The starting design is a 68-residue helical minibinder that rests its second and third helices against a largely helical face of UPF0235 protein A1I_04385 from Rickettsia bellii.

Target sequence: MKFFVYNPLLKTASLNIKVKAAAKSNDIKEFIIINDVLHLKLSIKAHAQQGKANEEIINFLAKEWQLLRSNLEITKGHTNSLKTILIKNIDEEYLNLILKPYIK

Starting binder sequence: DPILERATREFKEAAAEFKKNPNLRTLRKGKRKGFRAYQLSAGHPEAKRQLLKEVSGFVSLVQEWRNQ

The predicted pose of the binder on its target:
Amino acid sequence: MKFFVYNPLLKTASLNIKVKAAAKSNDIKEFIIINDVLHLKLSIKAHAQQGKANEEIINFLAKEWQLLRSNLEITKGHTNSLKTILIKNIDEEYLNLILKPYIK
Amino acid sequence: DPILERATREFKEAAAEFKKNPNLRTLRKGKRKGFRAYQLSAGHPEAKRQLLKEVSGFVSLVQEWRNQ
Repeated sequence: MKFFVYNPLLKTASLNIKVKAAAKSNDIKEFIIINDVLHLKLSIKAHAQQGKANEEIINFLAKEWQLLRSNLEITKGHTNSLKTILIKNIDEEYLNLILKPYIK
Repeated sequence: DPILERATREFKEAAAEFKKNPNLRTLRKGKRKGFRAYQLSAGHPEAKRQLLKEVSGFVSLVQEWRNQ
């Protein structure tokens, strides 16, 4: 079971997430299965309006994973709690390692 | 590469610090030092291979800590 879809030619990963906006705190929870696809659950303090949650998601994940913000992009689900994050300039093995702690 | 060697040593030290005293501060330091060494390992395939073993060990400690 894969955490993300990886493109080895571009060195990019597409990671599915499920976001709870307007939460008490920013937090990465765990991977869950939705329609046979793994999604990483997040809680984000920002409200879902006007792209504020999307900006906060990128800032939070970049800080949490020590990645450049310019290497993170929301590519699907801009107005939906189910979103896809594109992670650029990363090795598949390294990303698998940093995501491993979120599996229960 | 002396810059990569130093970054790798600093990561190992930060990982050891997290092992001894696991908390958010030592976790964040380990993550920062690990990513720095990883970035510098680009173009150094043997060094990267060894680094990823060290990263795997650190990640296992983080996973244990989260599950407590």

All structures and binding outcomes here come from computation; none has been measured.

On binder helix 2, K31 forms a salt bridge with target E64, while F35 and Y38 lie against target Y94. On helix 3, K48 pairs with target D91, and L52, V55, V59 and V62 follow the target surface from E93 to P101. Binder Q63 and R66 add hydrogen bonds to the target backbone. Each variant is built on, and compared with, the best design so far, called the parent sequence. Substitutions always refer to the binder.

Y38I replaces a tyrosine that lies against target D91 and Y94 and hydrogen-bonds to both the side chain and backbone of D91. The variant ranks far worse. No reliable placement of the binder emerges, so the isoleucine's contacts are unknown. A short, branched side chain probably cannot stand in for the ring and its hydroxyl.

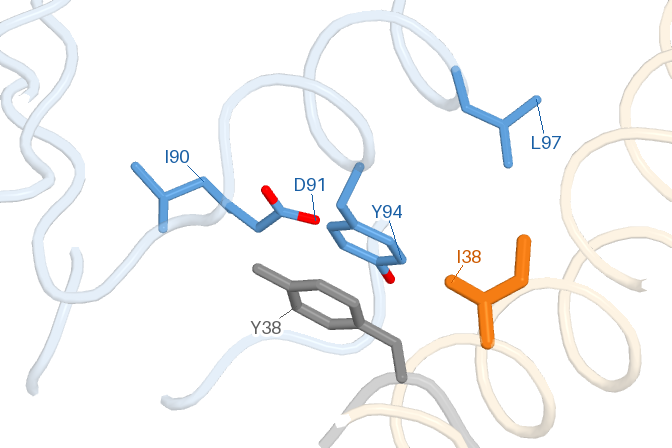
Y38I near target I90, D91, Y94 and L97, with the old side chain gray, the new one orange and target residues blue. The close-ups each come from a single predicted structure, whose polar contacts are dashed; the text goes by what most predictions agree on, which may be fewer bonds.

F35Y adds a hydroxyl to the ring that touches target Q66, L67 and Y94. The modelled interaction gets weaker. Tyrosine keeps the same neighbours, so its own contacts do not explain the result. Changes elsewhere may contribute: binder Q63 loses its hydrogen bond to the backbone of target I103, and binder K48 approaches the similarly charged target K11.

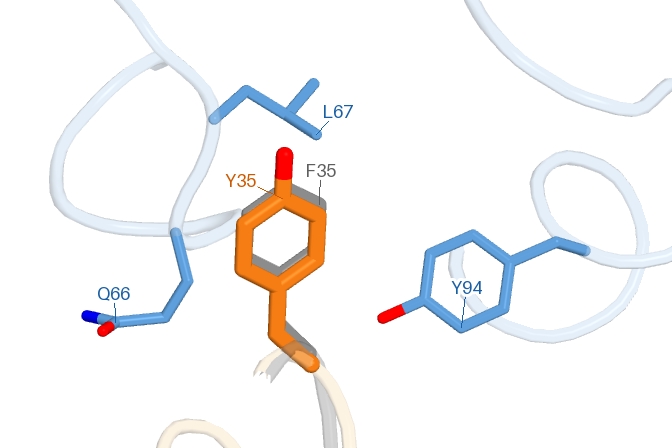
F35Y beside target Q66, L67 and Y94.

V59A trims a helix 3 side chain that rests on target L97, K100 and P101. This is predicted to be advantageous, and the variant becomes the parent sequence. The binder shifts, bringing A59 against target N96, binder L27 and K31 against target P101, and binder F35 against target L97. The smaller residue may let the helices settle more favorably, even though the salt bridge from K31 to target E64 is lost.

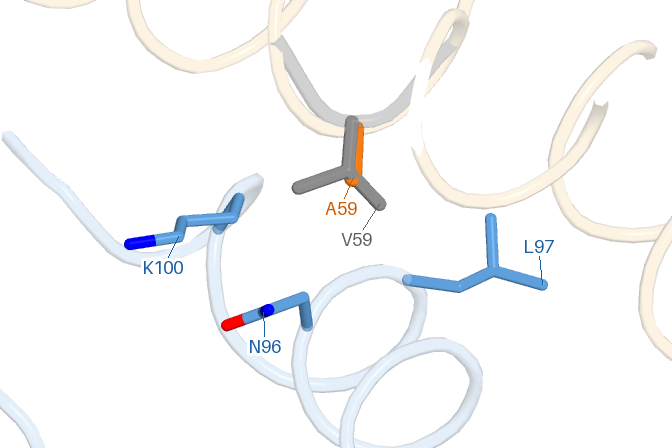
V59A with target N96, L97 and K100, the parent superimposed on the variant.

G57E puts an acidic side chain at a helix 3 position with no consistent target contact. It probably ranks worse, and is not kept. The glutamate finds no steady partner either, but the binder moves: K31 returns to target E64, and the recently gained contacts of L27 and K31 with target P101 and of F35 with target L97 disappear. Any penalty therefore seems indirect.

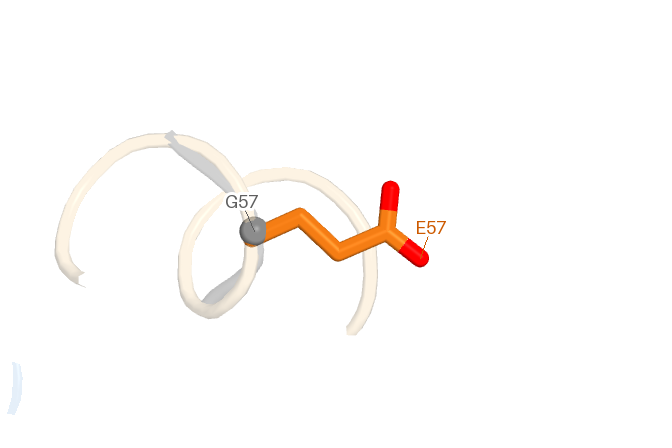
G57E with the parent superimposed on the variant and no target residue near enough to draw.

F35Q exchanges the ring that now contacts target Q66, Y94, L97 and I98 for a polar amide. The modelled interaction gets much stronger, and F35Q joins V59A in the parent sequence. Glutamine still touches target Q66, Y94 and I98 and adds a hydrogen bond to Y94, while binder K31 gains one to target Y102. In this pose, the partly polar site appears to reward a side chain that can both pack and reach a hydrogen-bond partner.

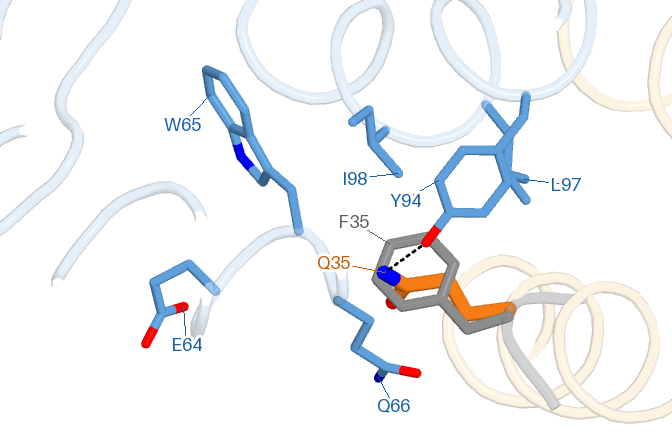
F35Q among target E64, W65, Q66, Y94, L97 and I98.

Y38I is next made in this background, where the tyrosine hydrogen-bonds to target D91 and lies against D91 and Y94. It is predicted to be severely damaging. The binder adopts a different pose, with isoleucine against target L97, I98 and P101. The same result in two backgrounds suggests that tyrosine helps position the binder in a way these new hydrophobic contacts cannot replace.

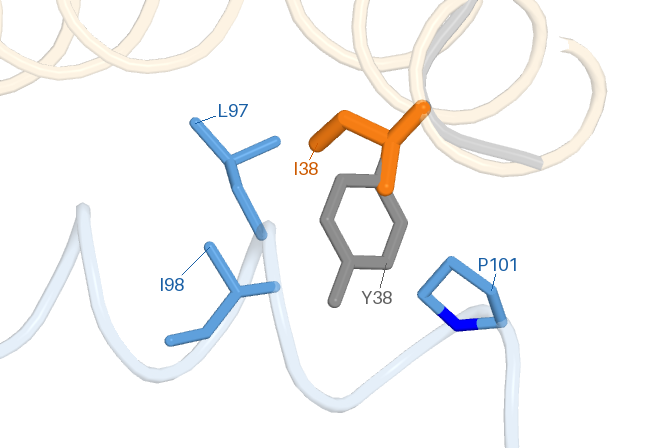
Y38I with target L97, I98 and P101, the parent overlaid on the variant.

Q35V+Y38N+Q39H+K48Y alters a polar network. In the parent sequence, Q35 and Q39 hydrogen-bond to target Y94, Q39 also bonds to the backbone of target Q66, and Y38 and K48 engage target D91 by hydrogen bond and salt bridge, respectively. The combination ranks far worse. It yields no dependable pose, plausibly because so much of the network changes at once, but no single substitution can be blamed.

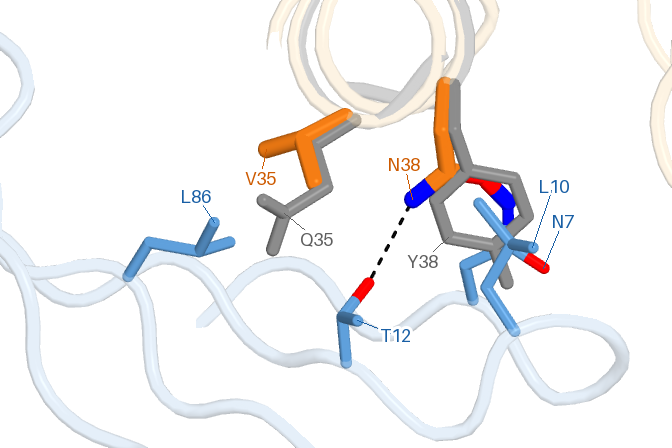
Y38N and Q35V with target N7, L10, T12 and L86, the parent overlaid on the variant.

G34A+Q35F+Q39R+S56Q replaces both glutamines that bond to target Y94, along with G34 and S56, which only graze target L97 and E93, respectively. The modelled interaction becomes much weaker. A34 and Q56 remain marginal, F35 touches target Q66, Y94 and I98, and R39 hydrogen-bonds to target Q66. Losing the glutamines' bonds to Y94, and that of binder K31 to target Y102, is a possible cause, although the individual effects are not separated.

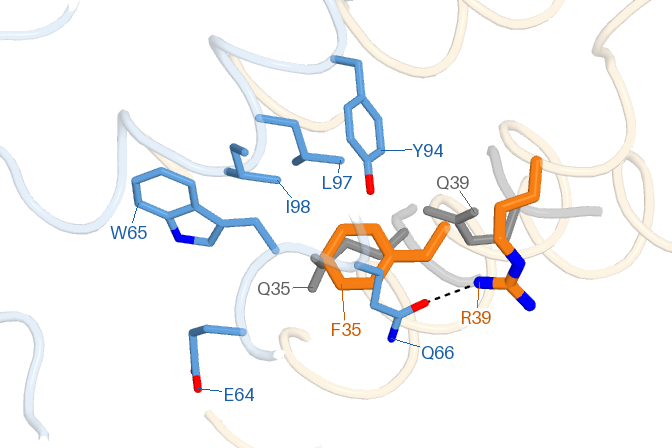
Q35F and Q39R facing target E64, W65, Q66, Y94, L97 and I98.

Q39R alone changes the helix 2 glutamine that bonds to target Y94 and the backbone of target Q66. It is predicted to be tolerated, ranking about the same, and the parent sequence stays. Arginine hydrogen-bonds to Q66, and binder Q35 gains a bond to the backbone of target E64, which may compensate. Thus Q39R by itself does not account for the preceding variant's large drop.

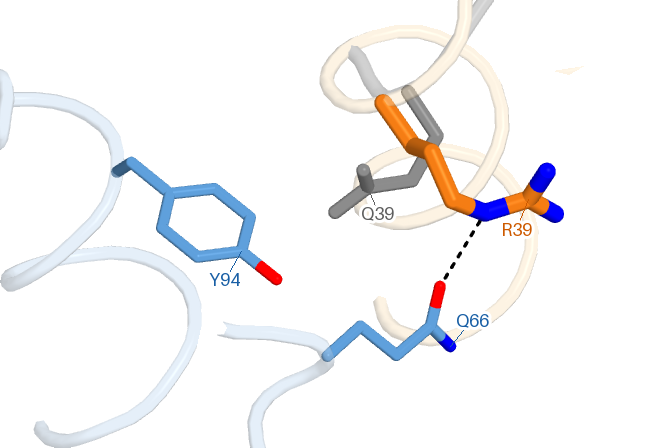
Q39R next to target Q66 and Y94.

K20A+L27A+K31L+Q35F spans helices 1 and 2. K20 has no steady target contact, L27 touches target P101, K31 touches target I98 and bonds to Y102, and Q35 sits among target Q66, Y94 and I98, bonding to Y94. The variant ranks better, and all four substitutions are carried forward. In a shifted pose, A20 and A27 make no consistent contact, L31 lies on target P101, and F35 contacts target W65, Q66, Y94, L97 and I98. Binder R28 gains a salt bridge with target E64, while binder Y38 leaves target D91. The new seating may suit a ring at position 35, but credit belongs to the group. Q35F has now appeared in both a loss and a gain, a reminder to judge a substitution in its context.

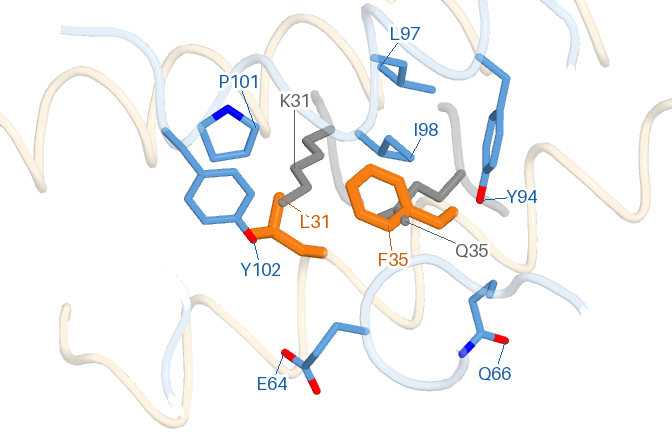
Q35F and K31L with target E64, Q66, Y94, L97, I98, P101 and Y102.

F35Q+V55I+A59V+N67Q changes that ring and three helix 3 residues: V55 on target L97, A59 on target K100 and P101, and N67, which touches target K104 and bonds to the backbone of I103. The set is predicted to be highly damaging. The binder can no longer be placed with confidence. Extra bulk at 55 and 59 may crowd the interface, consistent with the earlier benefit of V59A, and glutamine at 35 may not suit this background.

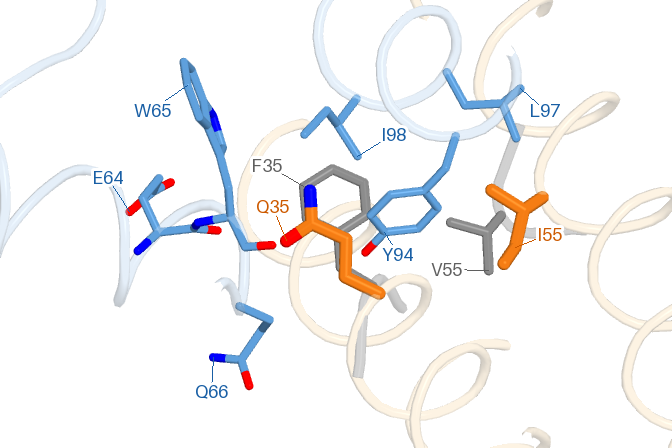
F35Q and V55I with target E64, W65, Q66, Y94, L97 and I98.

R32K swaps the basic side chain that lies against target K63 and E64 and forms a salt bridge with E64. The modelled interaction is essentially unchanged, and arginine is retained. Lysine preserves the salt bridge, although it sits near the positive charge of target K63. Charge appears to matter more here than the shape of the group carrying it.

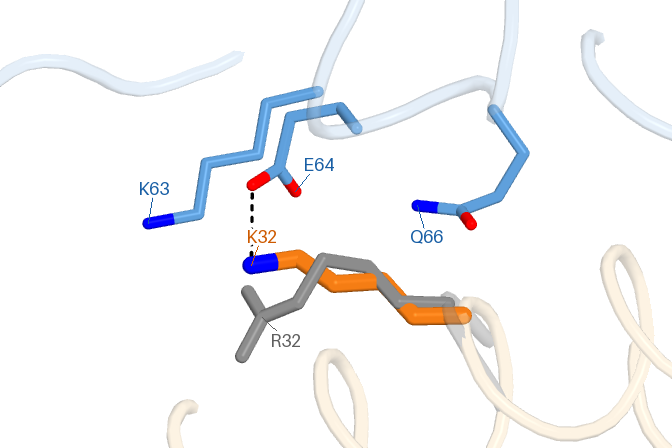
R32K beside target K63, E64 and Q66.

R28W+R36H+L52Y+Q63Y introduces rings on both interface helices. R28 pairs with target E64, touches F60 and bonds to the backbone of N26. Binder R36 and L52 touch target Q66 and E93, respectively, and binder Q63 lies along target K100, P101 and I103, bonding to the I103 backbone. This variant ranks far worse. W28 rests on target E64, H36 only brushes target Q66, Y52 meets target L97, and Y63 lies on target P101, Y102 and K104. The new packing probably fails to repay the lost salt bridge and backbone bonds, though each substitution's share is unknown.

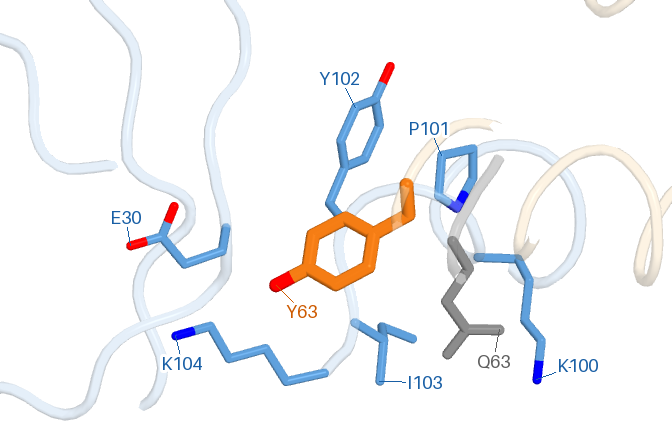
Q63Y among target E30, K100, P101, Y102, I103 and K104.

R32H+F35Y+R36E+N67W alters the R32 salt bridge to target E64, the F35 ring beside target W65 and Y94, the R36 contact with target Q66, and the N67 bond to the backbone of target I103. The result is a weaker modelled interaction. H32 bonds to target Q66, which E36 scarcely reaches, and Y35 lacks the contact with target W65. W67 spreads over target K29, E30, Y102 and K104 and bonds to the P101 backbone. Reduced positive charge near target E64 may contribute, as may F35Y, which ranked worse alone in the starting design.

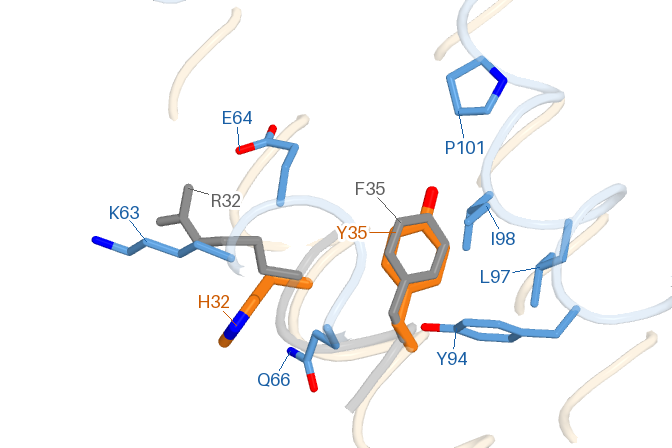
F35Y and R32H with target K63, E64, Q66, Y94, L97, I98 and P101.

F35M+Q39R+S56E+S60D replaces the same ring, the glutamine that touches target Y94 and bonds to the Q66 backbone, and two serines at the fringe of target K100. It is predicted to be damaging and is not adopted. M35 keeps the ring's neighbours except target W65, and R39 hardly reaches target Q66. E56 touches target L97, and D60 forms a salt bridge with target K100. These helix 3 gains apparently do not offset the reduced contact along helix 2, but the causes are not isolated.

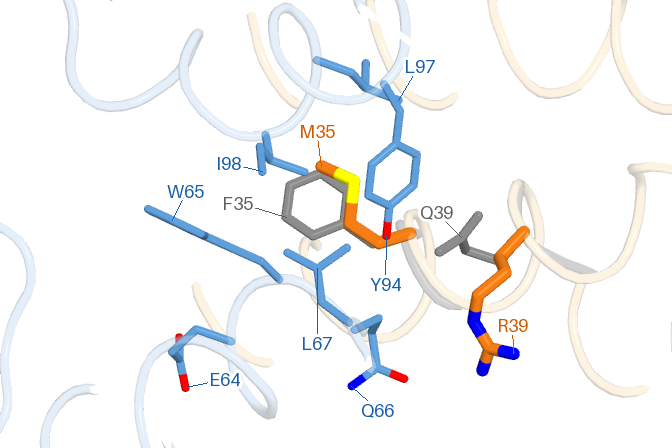
F35M and Q39R with target E64, W65, Q66, L67, Y94, L97 and I98.

The best design overall carries K20A+L27A+K31L+V59A, with position 35 back at its original phenylalanine. It ranks far better than the start, and its interface is predicted with confidence.

Final binder sequence: DPILERATREFKEAAAEFKANPNLRTARKGLRKGFRAYQLSAGHPEAKRQLLKEVSGFASLVQEWRNQ

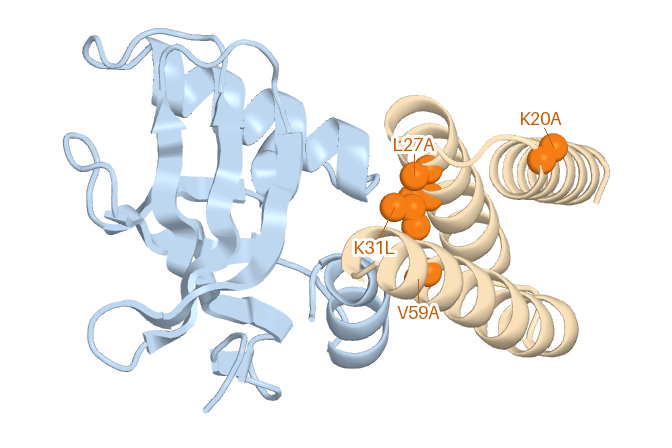
The whole final complex, with the target pale blue, the binder pale orange and side chains that differ from the start as orange spheres.

For this target, the predictions favor a binder that covers target Y94, L97, I98 and P101 with well-fitted side chains and surrounds them with polar contacts. Tyrosine at binder position 38 has the clearest support; in the final pose it lies on target Y94 and L97 and bonds to E93. Position 35 depends on context: glutamine is preferred with V59A alone, whereas the best design has phenylalanine together with leucine at 31. On helix 3, alanine is favored over valine at 59, flanked by the aliphatic L52, V55 and V62.

At the edges, the favored design places positive residues at 28 and 32 near target E64, with arginine or lysine serving at 32, and uses Q39, Q63, R66 and N67 to hydrogen-bond to the target backbone. The predictions argue against isoleucine at 38, tyrosine at 35 and probably glutamate at 57. They also disfavor combinations that replace several polar contacts with bulky rings, or that enlarge 55 and 59 alongside other changes.